Our target is glucan 1,6-alpha-glucosidase from Lacticaseibacillus paracasei subsp. paracasei, or what may be a single domain of it. The site spans helices and a neighbouring set of strands, with aliphatic, aromatic and polar side chains.

Here is the target sequence: MNVEAALAAPESVFYTYQQLIALRHEHDIVVHGAFTLLATVPGVMAYYRTLGTARWLVVANLTATIQPFHLPAPLKQVLITNLPGTPGETLAPYQTFAAVID

And here is our starting design, a helical minibinder of 76 residues: DEEEELFEQLVELARRPSTSDEGETTARRALAIIFFLMSKEQAGRFFALFKAKFGDDDEPEAVEPLEDPARIVLSA

Predicted complex (target, then binder):
């Protein structure tokens, strides 16, 4: 691993991992949840994690272009996101979020 | 099929992050969220596809969900 590249890693990536570790400590769904991949447009990945009555939606635009995405159900709580703003009818380039969903 | 195409796109993104700008940070945070929240089984699919495409000795250590990714990032 390149030491200069590691030392240049942005603090926001570090903060993102800190948030993810907290989510894993607080929620068994991260370790034990079932995985279900959703059908989406090309370049968009979306999946559920399900444990008991809890269901999480994770959505990512894997492309450098704006992509359509329609929520399958209302969001109850946004857990983590890499871009500011709320999800709409589209995803900005690389826009990614995880949320509790009905 | 469509599922394979998505995992191949994920492998491509993980291999070639943008360098030193806001786009790279956004993509790197996306990868962190996707892999960290993915099941162990599906993360294994990613590593199998990465290995098949780039060989046994090329591993994406910076985004390995079987290890503690925050510890790897923090220790670097």
């Amino acid at each position: 691993m390149n030491v200069e590249a590691a030392l240049a890693a942005p603090e926001s990536v570090f903060y993102t991992y800190q948030q993810l570790i907290a989510l894993r400590h607080e929620h068994d769904i991260v370790v034990h949840g079932a995985f279900t991949l959703l059908a989406t447009v090309p370049g968009v990945m979306a999946y559920y994690r399900t444990l008991g009555t809890a269901r999480w939606l994770v959505v990512a635009n894997l492309t450098a272009t704006i992509q359509p995405f329609h929520l399958p159900a209302p969001l109850k709580q946004v857990l983590i996101t890499n871009l500011p703003g709320t999800p709409g009818e589209t995803l900005a380039p690389y826009q990614t979020f995880a949320a509790v969903i009905d | 099929d469509e599922e394979e195409e998505l995992f191949e796109q994920l492998v491509e993104l993980a291999r070639r992050p943008s360098t030193s700008d806001e786009g790279e940070t956004t993509a790197r945070r996306a990868l962190a969220i996707i892999f960290f929240l993915m099941s162990k089984e599906q993360a294994g699919r990613f590593f199998a596809l990465f290995k098949a495409k780039f060989g046994d000795d090329d591993e994406p250590e910076a985004v390995e969900p079987l290890e503690d990714p925050a510890r790897i990032v923090l220790s670097a």

Every structure and every verdict on binding here comes from computation, not experiment. Each mutant is built from the best design so far, which I call the template, and is compared with it. Mutations are always in the binder.

We begin with R29K. Arg29, on the binder's second helix, lies against target Ser12, Val13 and Asn82, and hydrogen-bonds to Thr16 and the backbone of Thr81 and Asn82. Relative to the template, the mutant is predicted to be an equivalent binder, so we keep arginine. Lysine loses those hydrogen bonds but retains the packing, which suggests that a long, positive side chain does much of the job.

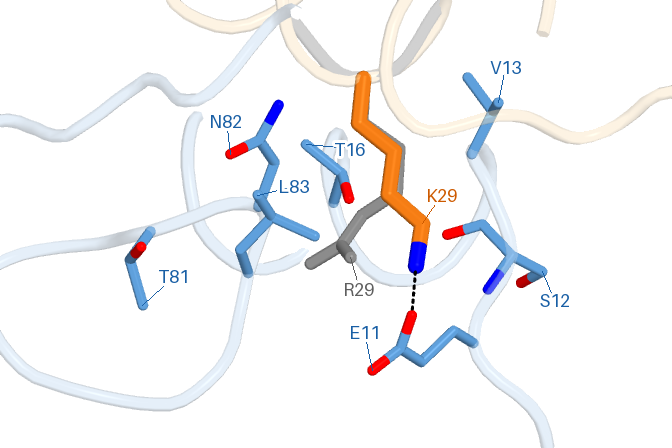
R29K, with the old side chain in gray, the new one in orange, and target residues including Ser12, Val13, Thr16 and Asn82 in blue. In every panel, a dashed line is a polar contact in that particular model; the discussion ignores those that don't recur across predictions.

Next is L37Q+Q42P+V73N. Binder Leu37 sits among target Leu20, Val30 and Val58, while Gln42 touches target Phe35 and Val73 touches target Tyr17. When we examine predicted binding, the result is a large loss. No reliable bound arrangement emerges, so there are no new contacts to inspect. An amide in a greasy pocket could be responsible, as could a proline in a helix.

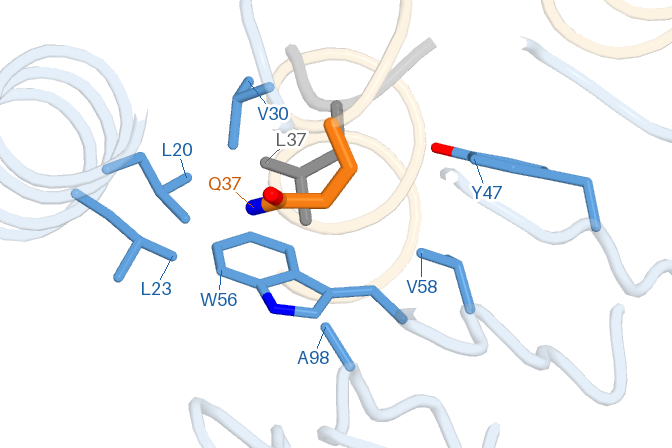
L37Q, with target Leu20, Val30, Tyr47 and Val58.

Now take F7K+F36M+Q42E. Binder Phe7 rests on target Met45, Phe36 on target Tyr17, Leu20, Ile21 and Arg24, and Gln42 on target Phe35. The computed change in binding is a decrease. Met36 keeps similar neighbours and Glu42 forms a salt bridge with target Arg49, but Lys7 finds no lasting partner. The binder shifts and its first helix loses several contacts, which may outweigh the new bridge.

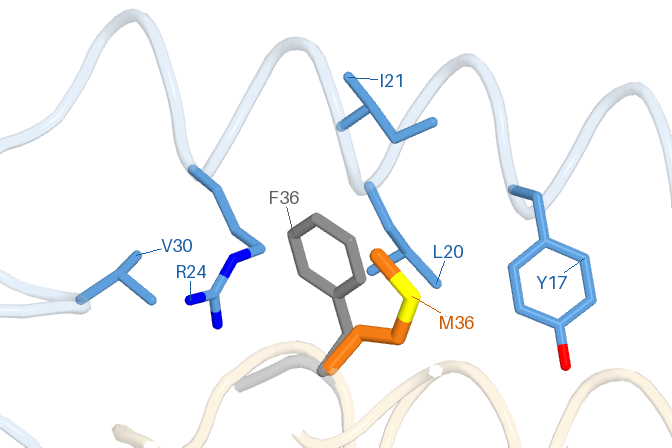
F36M, with target Tyr17, Leu20, Ile21 and Arg24.

Consider E3L+T26V+L37M. Binder Glu3 touches the target's own Leu37, Thr26 touches target Leu83 and Tyr94, and the binder's Leu37 occupies that greasy pocket. Against the template, we get an equivalent binder in the prediction, and nothing is carried forward. Met37 reaches target Leu23, Tyr47, Trp56, Val58 and Ala98, so the pocket seems able to accommodate another hydrophobic shape.

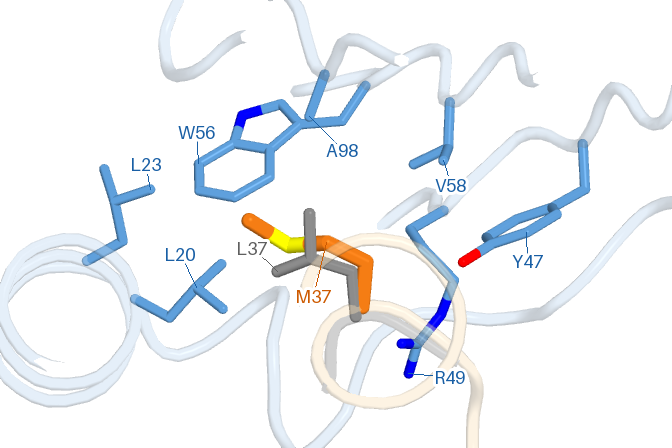
L37M among target Leu23, Tyr47, Trp56, Val58 and Ala98.

In E3K+I33H+A76W, Glu3 changes again, along with Ala76, which has no stable partner, and Ile33, which nestles against target Ile80, Thr81, Asn82 and Thr96. We look at modelled binding and find a large loss. The binder cannot be placed with confidence. I suspect that histidine's polar ring fits poorly where isoleucine was, although this mutant does not isolate it.

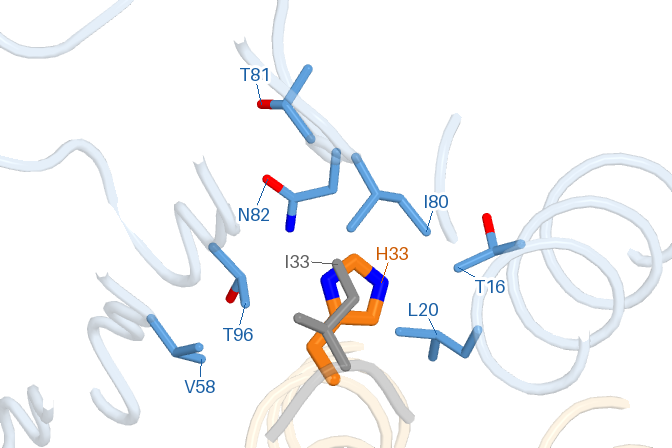
I33H, with target Ile80, Thr81, Asn82 and Thr96.

What about L13V+F36K+M38H? Binder Leu13 touches target Tyr94, Phe36 covers the patch around target Leu20, and Met38 lies on target Met45 and Tyr47. The predicted change is a steep decrease. There is no trustworthy complex to examine, but trading hydrophobic side chains for charged and polar ones plausibly makes this surface costly to bury.

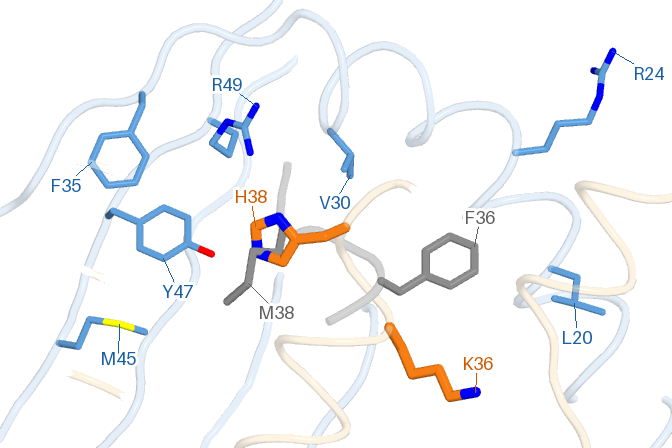
M38H and F36K, with target Leu20, Arg24, Met45 and Tyr47.

We turn to L10Y+T26Y+I33Q. Binder Leu10 meets target Met45, Thr26 meets target Leu83 and Tyr94, and Ile33 sits by target Ile80 and Thr96. Compared with the template, this is expected to be a far poorer binder. Again no dependable placement appears. A polar residue at position 33 is once more a suspect, though the tyrosines could also crowd the interface.

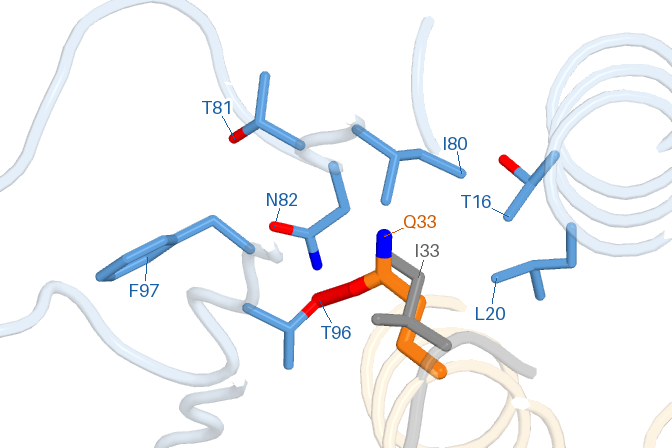
I33Q beside target Leu20, Ile80, Asn82 and Thr96.

Then comes G23I+F36W+L74Y. Binder Gly23 only grazes target Tyr94, Phe36 lies on its helical patch, and Leu74 makes no consistent contact. For predicted binding, the result is parity, and the template stays. Ile23 now rests on target Tyr94, and Trp36 still covers target Tyr17, Leu20 and Ile21. The added bulk appears to be tolerated without any net benefit.

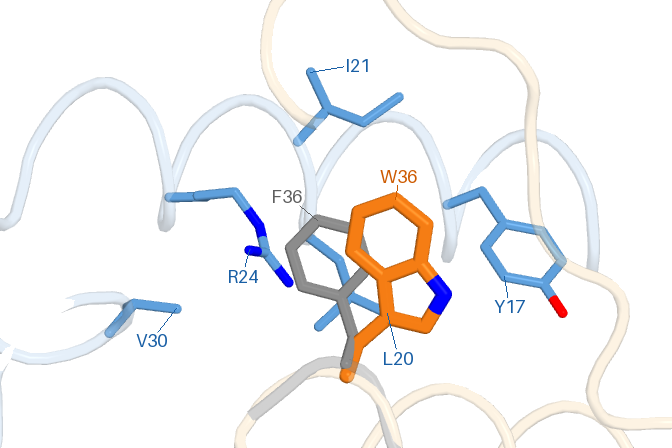
F36W, with target Tyr17, Leu20, Ile21 and Arg24.

P69A changes a proline in the binder's fourth helix that touches target Tyr17. The computed change in binding is an increase, and this mutant becomes the template. Ala69 still touches that tyrosine. Elsewhere, binder Ala30 gains target Tyr94 and Ile34 gains packing against target Met45 and Tyr47, while Leu10 leaves target Met45. Perhaps removing the rigid proline lets the second helix settle more closely.

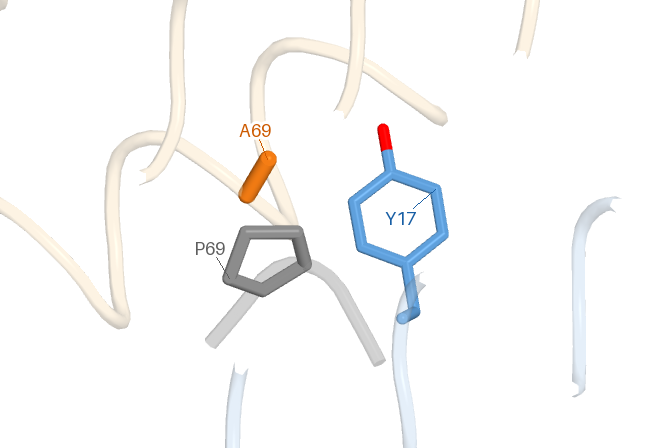
P69A beside target Tyr17.

On that template we try L13Y+F36W+V73Q. Leu13 contacts target Tyr94, Phe36 holds its usual patch, and the backbone of Val73 now hydrogen-bonds to target Arg24. Relative to the template, these mutations make a poorer predicted binder. Tyr13 touches target Leu62 instead, Trp36 loses target Arg24, and Gln73 scarcely reaches it. A looser hold on that arginine may contribute.

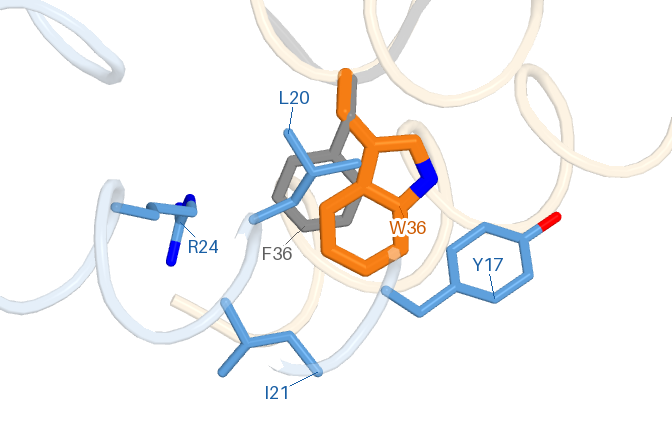
F36W alongside target Tyr17, Leu20, Ile21 and Arg24.

In L13V+A30T+L37I, binder Leu13 and Ala30 both start against target Tyr94, and binder Leu37 in its pocket. Examining computed binding, we find parity, so the template is unchanged. Thr30 adds hydrogen bonds to target Asn82, Thr96 and the Tyr94 backbone, and Ile37 fits against target Leu20, Trp56 and Val58. Contacts lost by binder Glu3, Phe7 and Ala27 may offset the additions.

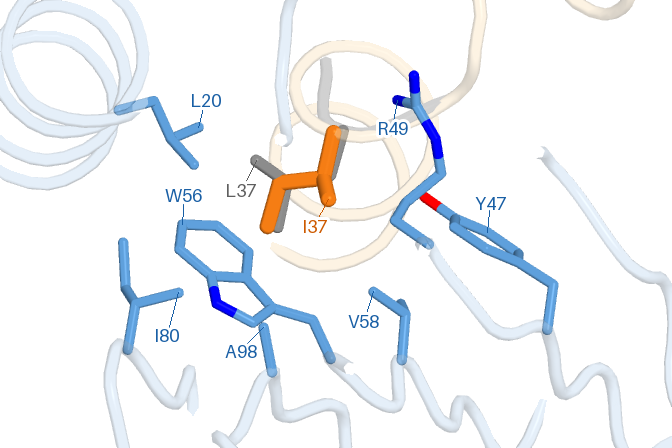
L37I among target Leu20, Arg49, Trp56 and Val58.

Next we have L6F+L13I+R29H. Binder Leu6 touches target Met45, Leu13 touches target Tyr94, and Arg29 bonds to target Thr16, Thr81 and Asn82. The modelled change in binding is a decrease. Phe6 keeps its partner and Ile13 switches to target Leu62, while His29 retains only packing with target Val13 and Asn82. Since lysine was tolerated without the hydrogen bonds, histidine's shorter reach or weaker charge may matter more.

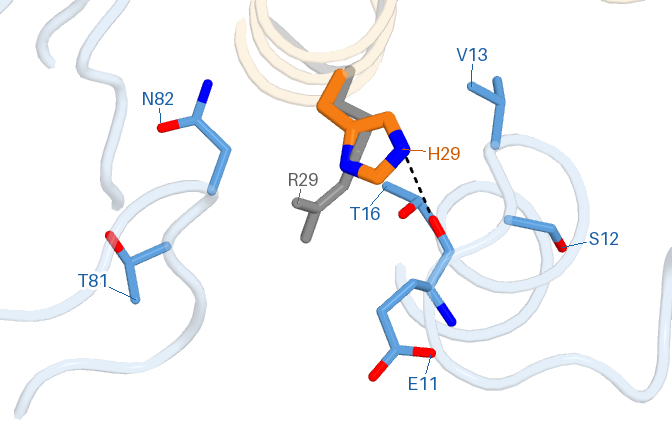
R29H, with target Ser12, Val13, Thr16 and Asn82.

Now consider T26I+F36L+V73A. Binder Thr26 lies against target Leu83 and Tyr94, Phe36 against target Tyr17, Leu20, Ile21 and Arg24, and Val73 bonds through its backbone to that arginine. Set against the template, this is predicted to be a far better binder, and all three mutations are carried forward.

Ile26 keeps target Leu83 and a backbone bond to Asn82. Leu36 gives up target Ile21 but adds a backbone hydrogen bond to Arg24, while Ala73 keeps its own. Binder Gln9 and Ala30 also pick up target Leu62 and Thr96, respectively. Smaller side chains at 36 and 73, with a greasier one at 26, may seat the binder more snugly, but we cannot divide the credit.

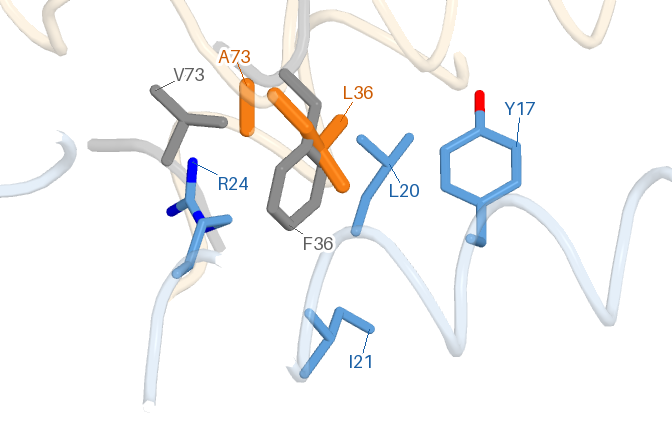
F36L and V73A, with target Tyr17, Leu20, Ile21 and Arg24.

From there we make M38L+Q42K+A76S. Binder Met38 lies on target Phe35 and Tyr47, with backbone bonds to Tyr47 and Arg49. Gln42 also touches target Phe35, and Ala76 brushes target Arg24. For predicted binding, the result is a large loss. Leu38 and Ser76 both bond to target Arg24, but the earlier backbone bonds at 38 disappear, as do some first-helix contacts. The loop may be displaced, and Lys42 may be repelled by target Arg49.

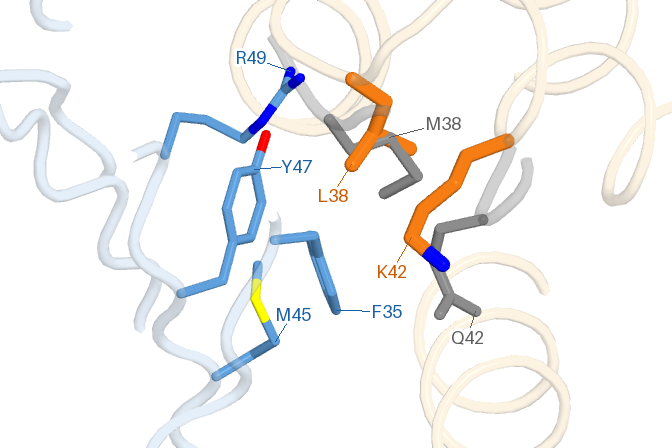
M38L and Q42K, with target Phe35, Met45, Tyr47 and Arg49.

R16F replaces a binder loop arginine that just skims target Tyr94. The computed change in binding is essentially none, and we keep the template. Phe16 does settle against the tyrosine, but a contact made from a loop at the rim may be worth little.

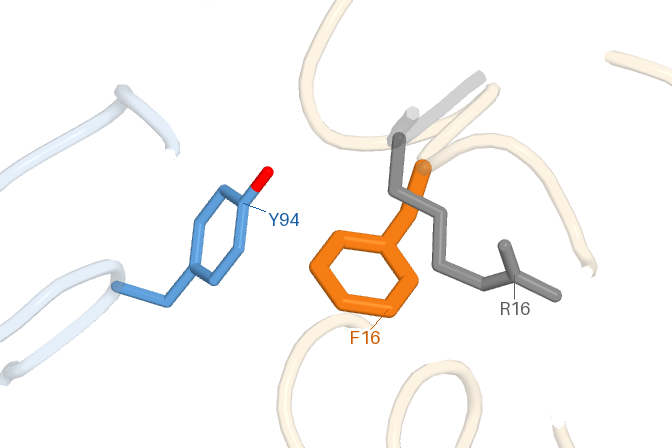
R16F beside target Tyr94.

A32R alters a second-helix alanine that faces target Tyr17. Relative to the template, it makes a poorer binder in the prediction. Arg32 keeps that contact, reaches target Val13 and bonds to its backbone. However, binder Glu22 and Thr25 lose their packing against target Ala8, and Ala73 loses its bond to target Arg24. The long side chain probably props the surfaces apart.

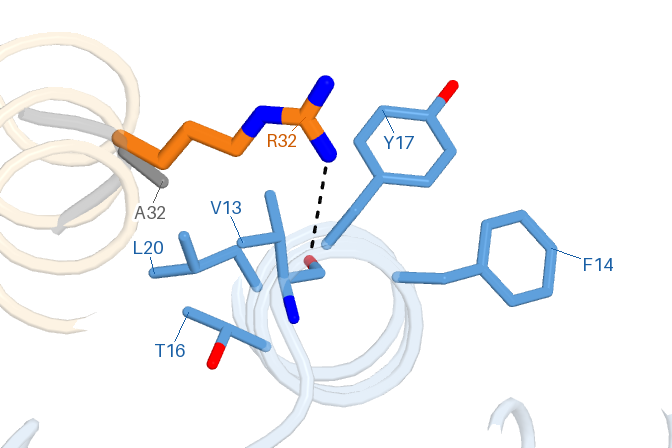
A32R, with target Val13, Thr16 and Tyr17.

With Q9K we return to the first helix, where Gln9 touches target Leu62 and hydrogen-bonds to the backbone of target Gly43. We examine modelled binding and find parity, so glutamine stays. Lys9 keeps the packing and drops the bond, suggesting that this bond contributes little.

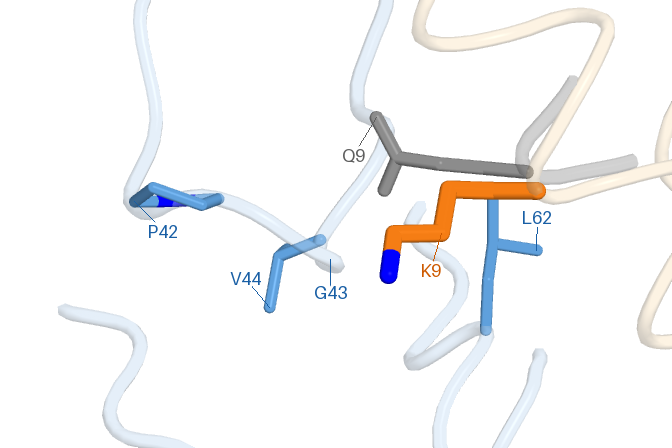
Q9K, with target Gly43 and Leu62.

Take L10A+L13M+A32F, where the original residues touch target Leu62, Tyr94 and Tyr17, respectively. The predicted change in binding is a large decrease. Each replacement keeps its partner, with Met13 adding target Leu62 and Phe32 adding target Val13. Yet binder Ile34 loses target Ala60, and Met38 and Ser39 lose target Phe35. Bulk at 32 may again disturb the fit, though the other mutations could share the blame.

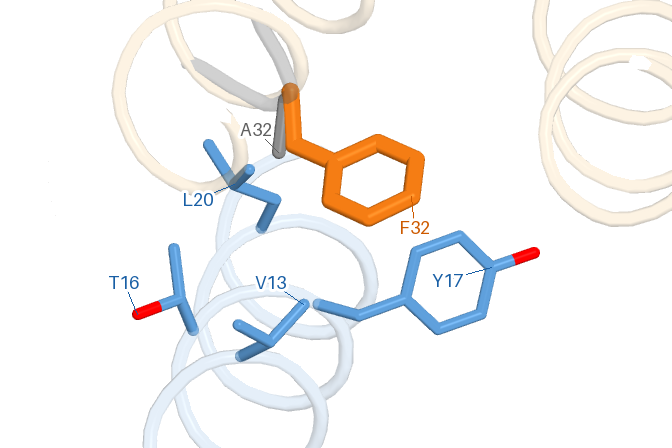
A32F, with target Val13, Thr16, Tyr17 and Leu20.

S39P changes a binder loop serine resting on target Phe35. Compared with the template, the mutant is expected to bind about equally, and it is not adopted. Pro39 touches target Phe35 and Arg49, but binder Met38 loses its contacts with both, so the exchange may simply cancel out.

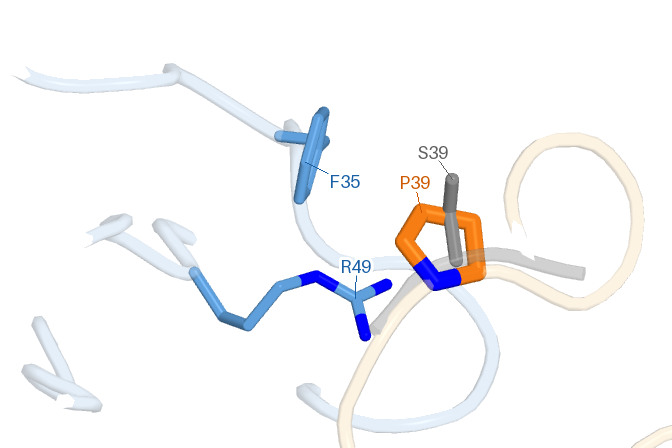
S39P, with target Phe35 and Arg49.

The best design overall is therefore T26I+F36L+P69A+V73A. Its interface is modelled with confidence, and it is predicted to bind far better than the starting design.

Here is its sequence: DEEEELFEQLVELARRPSTSDEGETIARRALAIIFLLMSKEQAGRFFALFKAKFGDDDEPEAVEPLEDAARIALSA

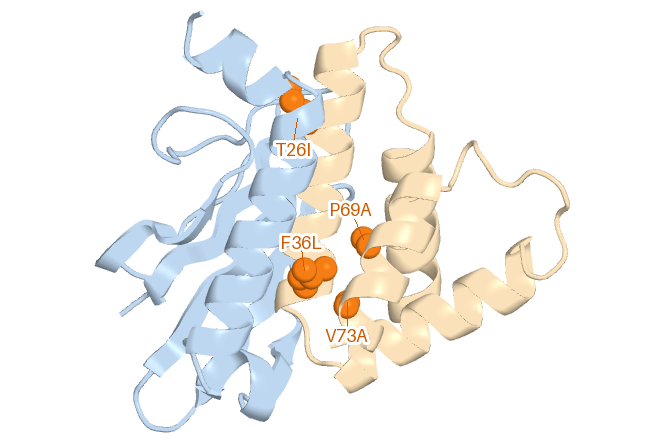
The whole final complex, with the target in pale blue, the binder in pale orange, and side chains that differ from the start as orange spheres.

So what does this target want? The predictions favor a closely seated second helix, with hydrophobic side chains in the groove between the target's helices and strands. On the binder, that means isoleucine at 33 and leucine at 37, where methionine and isoleucine also appear acceptable. They favor a small alanine at 32, facing target Tyr17, and a long positive residue at 29, reaching toward target Thr16 and Asn82.

Around that core, they favor alanine over proline at binder position 69, and Ile26, Leu36 and Ala73 as a set. Binder Met38 and Gln42, over target Phe35, are safest retained, although neither was changed alone. Positions 9, 16 and 39 each tolerate the substitution tried.

The predictions argue against bulk at 32 and, on the evidence of combined mutations, against polar or charged side chains at 33, 36 and 37. Nor do they reliably reward an added hydrogen bond or salt bridge: what they favor is a side chain that suits its own patch while leaving the rest of the binder well seated.